Study questions on an antibody Fv and the KTSC domain-containing protein

The surface this antibody Fv covers is a mixed patch of strands, loops and helices on the KTSC domain-containing protein from Pseudomonadota. Small nonpolar side chains lie there beside an acidic residue, a basic one and several polar ones. Nobody has made or tested any binder described here; structures and binding effects alike are computed predictions. Residues are numbered sequentially along each chain.

Target sequence: MEMIAVHSSAMTAVGYDPATRRMRIRFEQGHSYDFCGVPSAIHNGLMAAVSKGAYYNQHIRDRYQC

Starting design, heavy chain then light chain: VH: QVQLVQSGAEVKKPGSSVKVSCKASGGSLSSSYVSWVRQAPGQGLEWMGWIIPSSGTANYAQKFQGRVIITADESSNTAYMELNSLKSEDTAVYYCAKYESFRLDEESDVKILIPAIWGQGTMVTVSS VL: DIVLTQTPLSLPVSLGDQASISCRSSQSLVYSGGNSFLHWYLQKPGQSPKLLIYKASDRASGVPDRFSGSGSGTDFTLKISRVEAEDLGVYFCSQNLQTPIYTFGAGTKLELK

Co-folded model of the target and the binder:
């Protein structure tokens, strides 16, 4: 999975595989978490978000557990 | 080997709109991000916004909020930029650019996104 | 907002000269892990911009080794060891630390004396 660097107070990198709908987020603290069944619209919204931390809490947290 | 071909030059009157197209060949825009950048005659490069073509999600520079609309059509592999309420200061060459991912270092699986493939540019002239 | 300031704005040279172009950022461009998200483009007359250097010092594919980039954080330099006619044009620095926002320097025109 290709991890793309992002500048955010919450996270440092995001990876997404549209074929498998798997997403990985590397958080600022150094932990990485995998998410499953993630629609491309959710990933694209995260990448476009002004606050990636706020987007994560509103749209991703607790919703796409593997 | 991806190439971006833009629509032809346009001459417009103040107050009108222009829509510039950017068609990709040799690869899909849906696998990438696209930016629009303009350059007034004799001046520097100005980033206008970007789009994620697979979702249609667009983001705009604050200067252009409310006047620019960036869209994409996956079936034609084409991105579009529309600029409304044209003024003489909008006279510029408008470029589309496709992002490429580059390795952070040899050991890292982290990449950075950089506009690396550019269209040939579209001159838009706004005059009375 | 990250502002990039290039100096000089115009750089007259003779072919074979060494050229040096500076880019200063209003904020540090260091990404976690120590890389600086500063890039260089060349725009030759009548052409679109072409990526030369990314991450301050890495040459893009096909770029001759007479081009070298250096610097970290806020101060960056592009050097051309021996200017050739094909190197003439406008050089822009650019940063993408705060994607989706991209910032470009004003450009440095490399031109014959």
């Amino acid at each position: 999975m290709e991890m793309i660097a992002v500048h955010s107070s919450a996270m440092t990198a995001v990876g997404y595989d549209p074929a498998t709908r798997r997403m990985r987020i590397r958080f600022e603290q150094g932990h990485s978490y995998d998410f499953c069944g993630v629609p491309s619209a959710i990933h694209n919204g995260l990448m476009a978000a002004v606050s990636k931390g706020a987007y994560y809490n509103q749209h991703i947290r607790d919703r796409y557990q593997c | 080997q991806v190439q971006l071909v833009q629509s032809g030059a346009e001459v417009k009157k103040p107050g009108s709109s222009v829509k510039v197209s950017c068609k990709a060949s040799g690869g899909s825009l849906s696998s990438s991000y696209v930016s629009w950048v303009r350059q007034a005659p004799g001046q520097g490069l100005e980033w206008m916004g970007w789009i994620i073509p697979s979702s249609g999600t667009a983001n705009y520079a604050q200067k252009f909020q409310g006047r620019v609309i960036i869209t994409a059509d996956e079936s034609s592999n084409t991105a579009y930029m529309e600029l409304n309420s044209l003024k003489s200061e909008d006279t510029a060459v408008y470029y589309c650019a496709k992002y490429e991912s580059f390795r952070l270092d040899e050991e890292s699986d982290v990449k950075i996104l950089i506009p690396a493939i550019w269209g040939q540019g579209t001159m838009v002239t706004v005059s009375s | 907002d990250i502002v990039l300031t290039q100096t000089p704005l115009s750089l007259p040279v003779s072919l074979g000269d060494q050229a040096s172009i500076s880019c200063r950022s209003s904020q540090s461009l260091v990404y976690s892990g120590g890389n600086s998200f500063l890039h260089w483009y060349l725009q030759k007359p009548g052409q679109s911009p072409k990526l030369l250097i990314y991450k301050a010092s890495d040459r893009a594919s096909g770029v001759p080794d007479r081009f070298s980039g250096s610097g970290s954080g806020t101060d960056f330099t592009l050097k051309i060891s021996r200017v050739e006619a094909e190197d003439l044009g406008v050089y822009f620095c650019s940063q993408n630390l705060q994607t989706p926002i991209y910032t470009f320097g004003a450009g440095t025109k490399l031109e014959l004396k």

In the starting model, heavy-chain CDR-H3 lies along the target's strands. Val110 touches target Met3, Ala5 and Ala13, Leu113 touches target Ile4, Lys111 pairs with target Glu2, and Asp109 pairs with target Arg26. Heavy-chain CDR-H2 faces the helices, with Trp50 on target Ala48 and Ser55 on target Asn44. The light chain adds Tyr31 and Phe37 near target Ala5, and Leu97 against target His7. This is the first baseline.

What happens when the heavy-chain mutation p.Lys111Arg swaps one basic CDR-H3 side chain for another? It is predicted to be neutral, so the baseline stays. Lys111 packs against target Glu2, forms a salt bridge with it, and shares backbone-to-backbone hydrogen bonds with target Met3 and Ala5. Arg111 keeps all of this, probably because it carries the same positive charge.

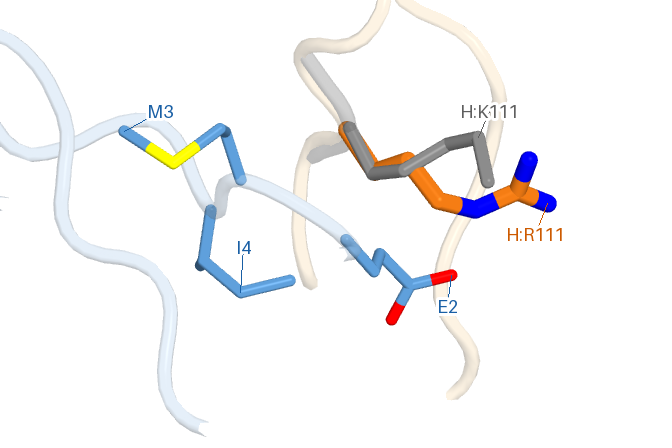
Heavy-chain p.Lys111Arg, with the old side chain in gray, the new one in orange, and target Glu2, Met3 and Ile4 in blue. Each close-up shows one of several predicted models, with close polar atoms joined by dashes; the text follows the consensus of the predictions, so the two can differ.

How does the heavy-chain mutation p.Val110Phe, which puts an aromatic ring in the middle of CDR-H3, affect the ranking? The design ranks lower, and the baseline is kept. Val110 sits on target Met3, Ala5 and Ala13; Phe110 holds Met3 and Ala13 but trades Ala5 for Arg26. The salt bridges from heavy-chain Asp109 and Lys111 also disappear. The ring may simply be too large for this spot.

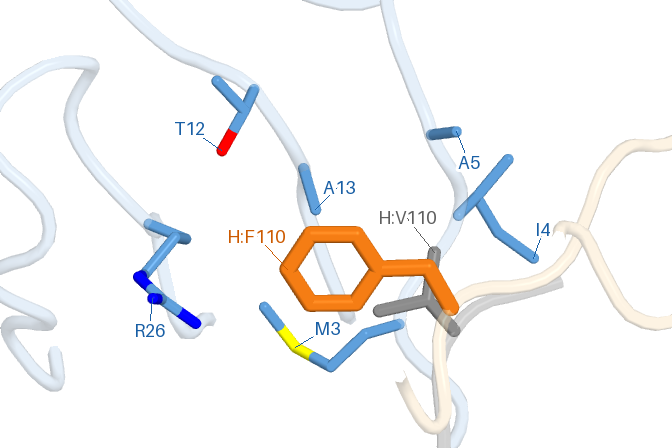
Heavy-chain p.Val110Phe, drawn with target Met3, Ile4, Ala5, Thr12, Ala13 and Arg26.

And if the same position becomes acidic, through the heavy-chain mutation p.Val110Glu? Predicted affinity is lower, and the baseline does not change. Val110's nonpolar contacts with target Met3, Ala5 and Ala13 have no dependable replacement, since the model cannot place Glu110 with confidence. A likely reason is that a charged side chain is a poor match for these nonpolar neighbors.

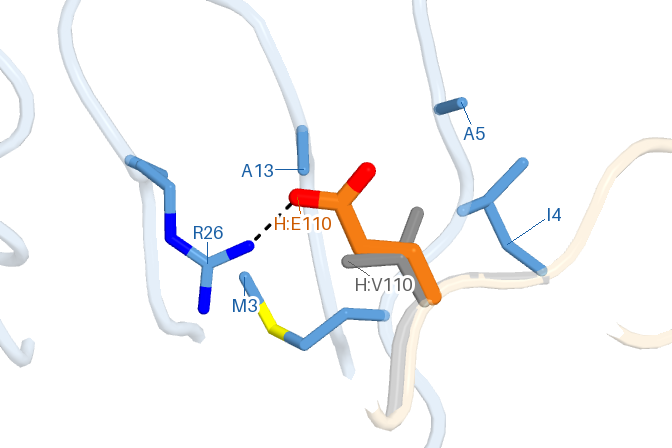
Heavy-chain p.Val110Glu, drawn with target Met3, Ile4, Ala5, Ala13 and Arg26.

In CDR-H2, heavy-chain Ser54 makes only slight contact with target Asn44. What does the mutation p.Ser54Tyr do? Computed binding goes up by a large margin, and this design becomes the new baseline. Tyr54 now lies against target Tyr16, Pro18 and Ser40 and hydrogen-bonds to target His43. Heavy-chain Trp50 also gains target Met47, while heavy-chain Ser55 loses its hydrogen bond to target Asn44. The gain plausibly comes from a larger, aromatic side chain that reaches surface the serine could not.

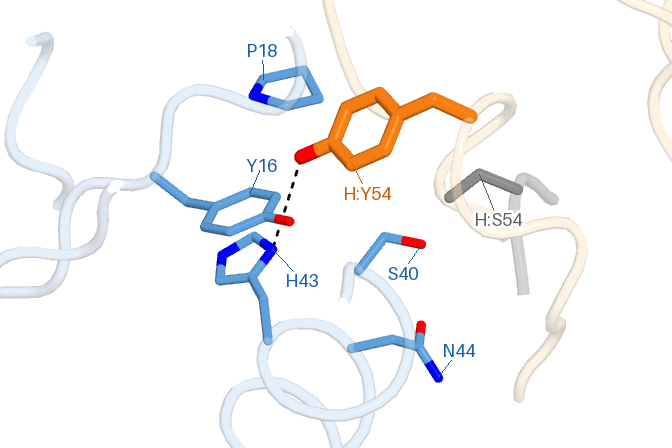
Heavy-chain p.Ser54Tyr, drawn with target Tyr16, Pro18, Ser40, His43 and Asn44.

Turning to light-chain CDR-L1, what is the effect of p.Tyr31Asp? The mutation is predicted to be strongly deleterious, and the Tyr54 baseline stands. Tyr31 packs against target Ala5 and its side chain hydrogen-bonds to the backbone of target Thr12. Asp31 keeps no stable contact with the target, and heavy-chain Trp50 loses Met47 as well. Aspartate is smaller and has no ring, which probably explains the lost packing.

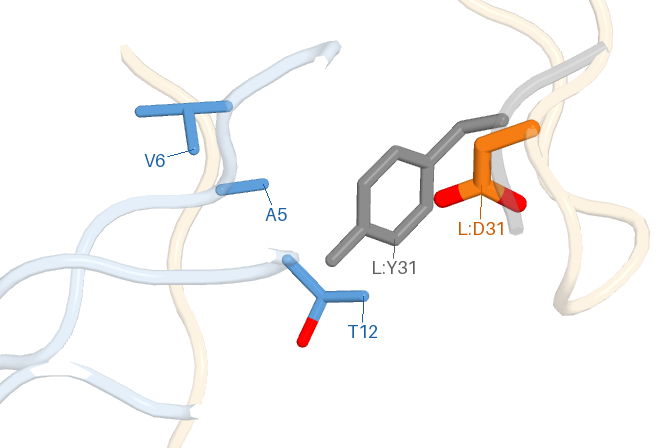
Light-chain p.Tyr31Asp, drawn with target Ala5, Val6 and Thr12.

Would a basic side chain do at the center of CDR-H3, as in the heavy-chain mutation p.Val110Arg? This design ranks far lower, so the baseline is retained. Of Val110's three partners, Arg110 keeps only target Ala13, and it sits close to target Arg26. Light-chain Tyr31 picks up target Val6, but heavy-chain Trp50 loses Met47, heavy-chain Lys111 loses its salt bridge with Glu2, and light-chain Phe37 loses Ala5. Repulsion between two positive charges is a reasonable suspect.

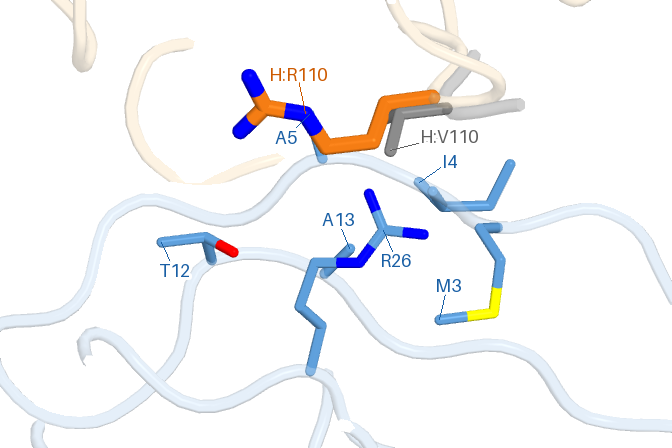
Heavy-chain p.Val110Arg, drawn with target Met3, Ile4, Ala5, Thr12, Ala13 and Arg26.

What follows from enlarging a nonpolar CDR-H3 side chain with the heavy-chain mutation p.Leu113Phe? Predicted affinity is much lower, and the baseline remains. The contacts do not show why: Leu113 packs against target Ile4, Phe113 does the same, and light-chain Tyr31 even gains packing on target Thr12. The added bulk may be tolerated poorly, but that is only a guess.

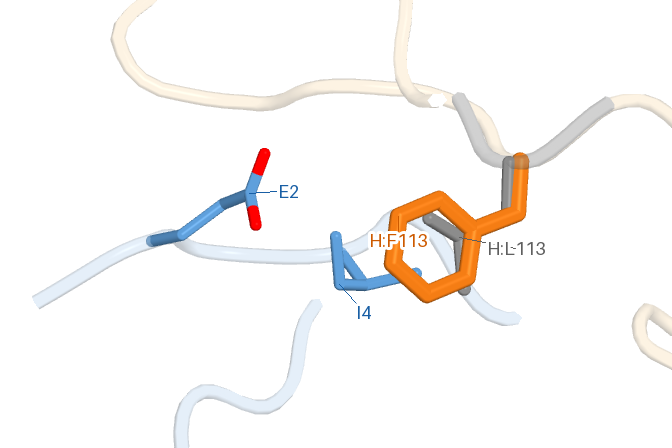
Heavy-chain p.Leu113Phe, drawn with target Glu2 and Ile4.

How does the design respond to the heavy-chain mutation p.Asn59Lys, at the edge of CDR-H2? Computed binding goes down, and the baseline carries on unchanged. Asn59 rests on target Ala48, whereas Lys59 hardly reaches it. Light-chain Tyr31 gains target Val6, but heavy-chain Trp50 loses Met47. A positive charge probably gains little beside a nonpolar alanine.

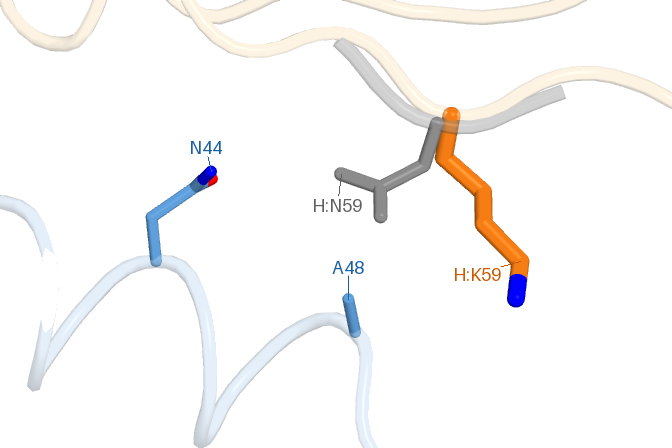
Heavy-chain p.Asn59Lys, drawn with target Asn44 and Ala48.

Can an acidic side chain stand in for a nonpolar one in the heavy-chain mutation p.Leu113Asp? It is predicted to be highly deleterious, and the baseline holds. Leu113's packing on target Ile4 is not reliably replaced, because the model offers no trustworthy position for Asp113. Charge facing a nonpolar isoleucine is the likely problem.

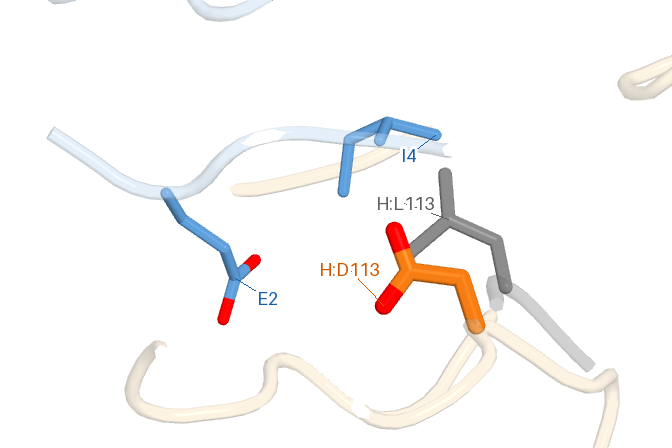
Heavy-chain p.Leu113Asp, the variant laid onto the earlier design's pose, drawn with target Glu2 and Ile4.

What does CDR-H2 lose or gain when its large aromatic residue is replaced, in the heavy-chain mutation p.Trp50Asn? The design ranks lower than the baseline, which is kept. Trp50 packs on target Met47 and Ala48; Asn50 has no lasting contact with the target, although light-chain Tyr31 gains Thr12. Asparagine is smaller and more polar, so it probably cannot replace that nonpolar packing.

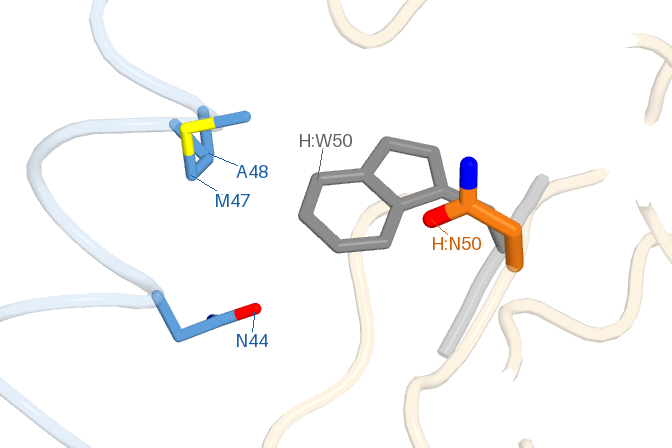
Heavy-chain p.Trp50Asn, drawn with target Asn44, Met47 and Ala48.

Heavy-chain Tyr33, in CDR-H1, only grazes target His43 and Met47. Does the mutation p.Tyr33Gln matter? Yes: predicted affinity is far lower, and the baseline stays in place. Gln33 loses even those faint contacts, but so small a change does not account for so large a drop. The lost aromatic ring may matter in a way the contact list does not capture.

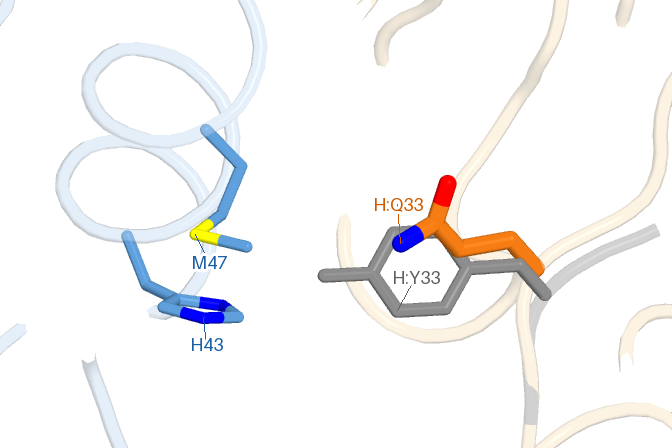
Heavy-chain p.Tyr33Gln, drawn with target His43 and Met47.

Back at the residue that pairs with target Glu2, what does the nonpolar heavy-chain mutation p.Lys111Leu do? Computed binding goes down sharply, and the baseline is not replaced. Lys111's packing, salt bridge and backbone hydrogen bonds to Met3 and Ala5 are no longer seen with any confidence, as Leu111 has no reliable placement. Leucine offers neither charge nor polarity to Glu2, a possible cause that the model does not confirm.

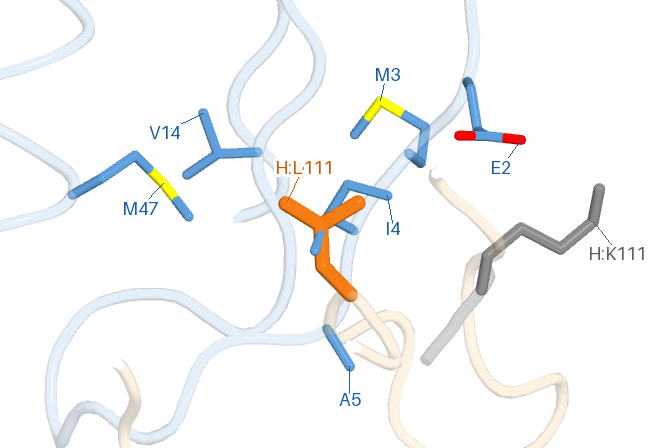
Heavy-chain p.Lys111Leu, the variant laid onto the earlier design's pose, drawn with target Glu2, Met3, Ile4, Ala5, Val14 and Met47.

How much does the salt bridge to target Arg26 count for, judged by the heavy-chain mutation p.Asp109Thr? The design ranks level with the baseline, which is left as it is. Asp109's salt bridge is gone and Thr109 only brushes target Met3, while light-chain Tyr31 gains packing on Thr12. That gain may offset the loss, or the salt bridge may add little to predicted binding.

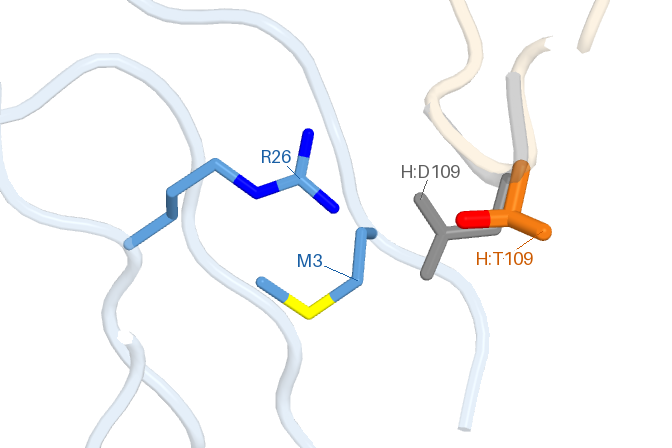
Heavy-chain p.Asp109Thr, drawn with target Met3 and Arg26.

What if heavy-chain position 111 is aromatic but still has a polar hydroxyl, as in p.Lys111Tyr? This mutation is predicted to be strongly beneficial, and the design becomes the new baseline, carrying both Tyr54 and Tyr111. Lys111's salt bridge with target Glu2 is lost, yet Tyr111 still packs on Glu2 and keeps the backbone hydrogen bonds with Met3 and Ala5. Light-chain Tyr31 also gains target Val6. The aromatic ring may pack better than lysine's flexible chain, though the contacts at this position barely differ.

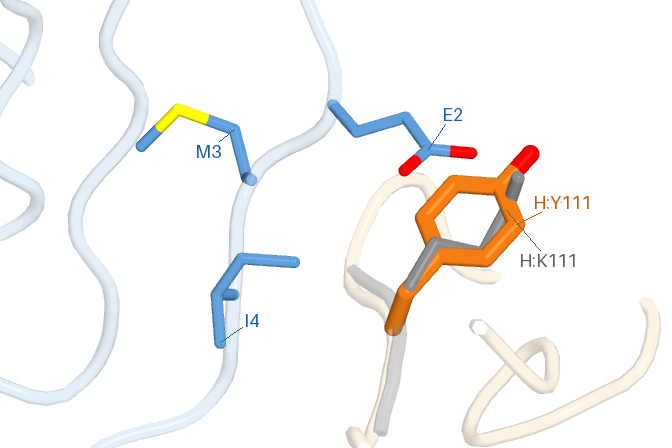
Heavy-chain p.Lys111Tyr, drawn with target Glu2, Met3 and Ile4.

Does the shape of a nonpolar side chain matter in the heavy-chain mutation p.Leu113Ile? Hardly, since the change is predicted to be neutral and the baseline stays. Leu113 and Ile113 both pack on target Ile4, as might be expected of two nonpolar side chains of equal size.

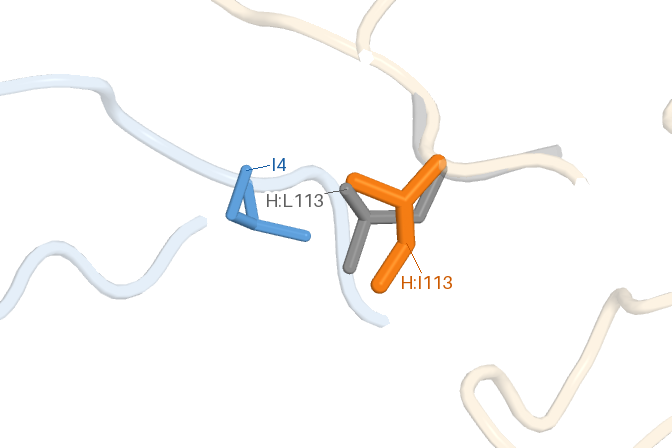
Heavy-chain p.Leu113Ile, drawn with target Ile4.

Finally for CDR-H2, what does a negative charge do in the heavy-chain mutation p.Asn59Asp? Predicted affinity is much lower, and the baseline is kept. Asn59 only skims target Asn44 and Ala48; Asp59 packs on Ala48, and heavy-chain Ile52 gains Asn44. Against that, heavy-chain Trp50 loses Met47. The direct contacts do not explain the drop, although a charge may be unwelcome here.

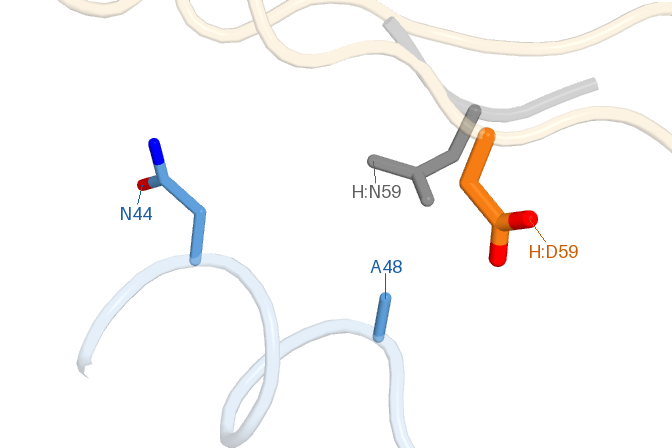
Heavy-chain p.Asn59Asp, drawn with target Asn44 and Ala48.

Which design comes out on top? It is the starting Fv with heavy-chain p.Ser54Tyr/p.Lys111Tyr, which ranks far higher than the start in the predictions.

Best design, heavy chain then light chain: VH: QVQLVQSGAEVKKPGSSVKVSCKASGGSLSSSYVSWVRQAPGQGLEWMGWIIPYSGTANYAQKFQGRVIITADESSNTAYMELNSLKSEDTAVYYCAKYESFRLDEESDVYILIPAIWGQGTMVTVSS VL: DIVLTQTPLSLPVSLGDQASISCRSSQSLVYSGGNSFLHWYLQKPGQSPKLLIYKASDRASGVPDRFSGSGSGTDFTLKISRVEAEDLGVYFCSQNLQTPIYTFGAGTKLELK

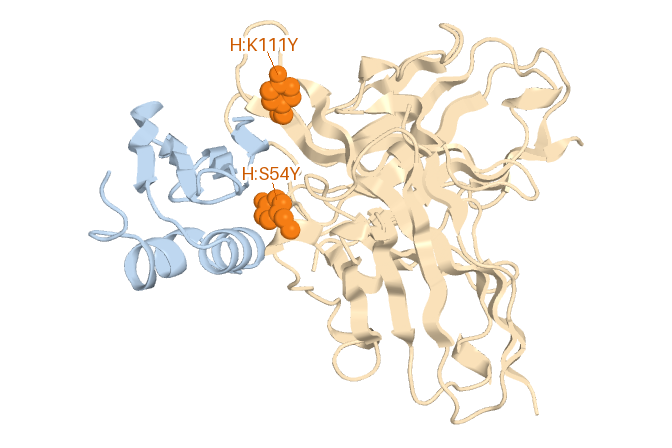
The whole final complex, with the target in pale blue, the binder in pale orange, and the side chains that differ from the start as orange spheres.

What does this target want from a binder? The predictions favor a tyrosine at heavy-chain 54, reaching target Tyr16, Pro18, Ser40 and His43, and another at heavy-chain 111, beside Glu2. At 111 arginine does as well as lysine, but leucine does badly, so losing the salt bridge is acceptable only with a suitable replacement. Heavy-chain 110 favors a compact nonpolar side chain against Met3, Ala5 and Ala13; phenylalanine, glutamate and arginine all rank lower. Heavy-chain 113 favors leucine or isoleucine on Ile4, not phenylalanine or aspartate.

Heavy-chain Trp50 and light-chain Tyr31 are best kept aromatic, judging by the single replacement tried at each. Heavy-chain Tyr33 also looks worth keeping, for reasons the contacts leave open. Heavy-chain 59 is better left as asparagine than given either charge. Heavy-chain 109 seems more tolerant, since threonine matches aspartate. Above all, the predictions advise against placing charge where the target offers nonpolar side chains, and against assuming that a preserved contact means preserved binding.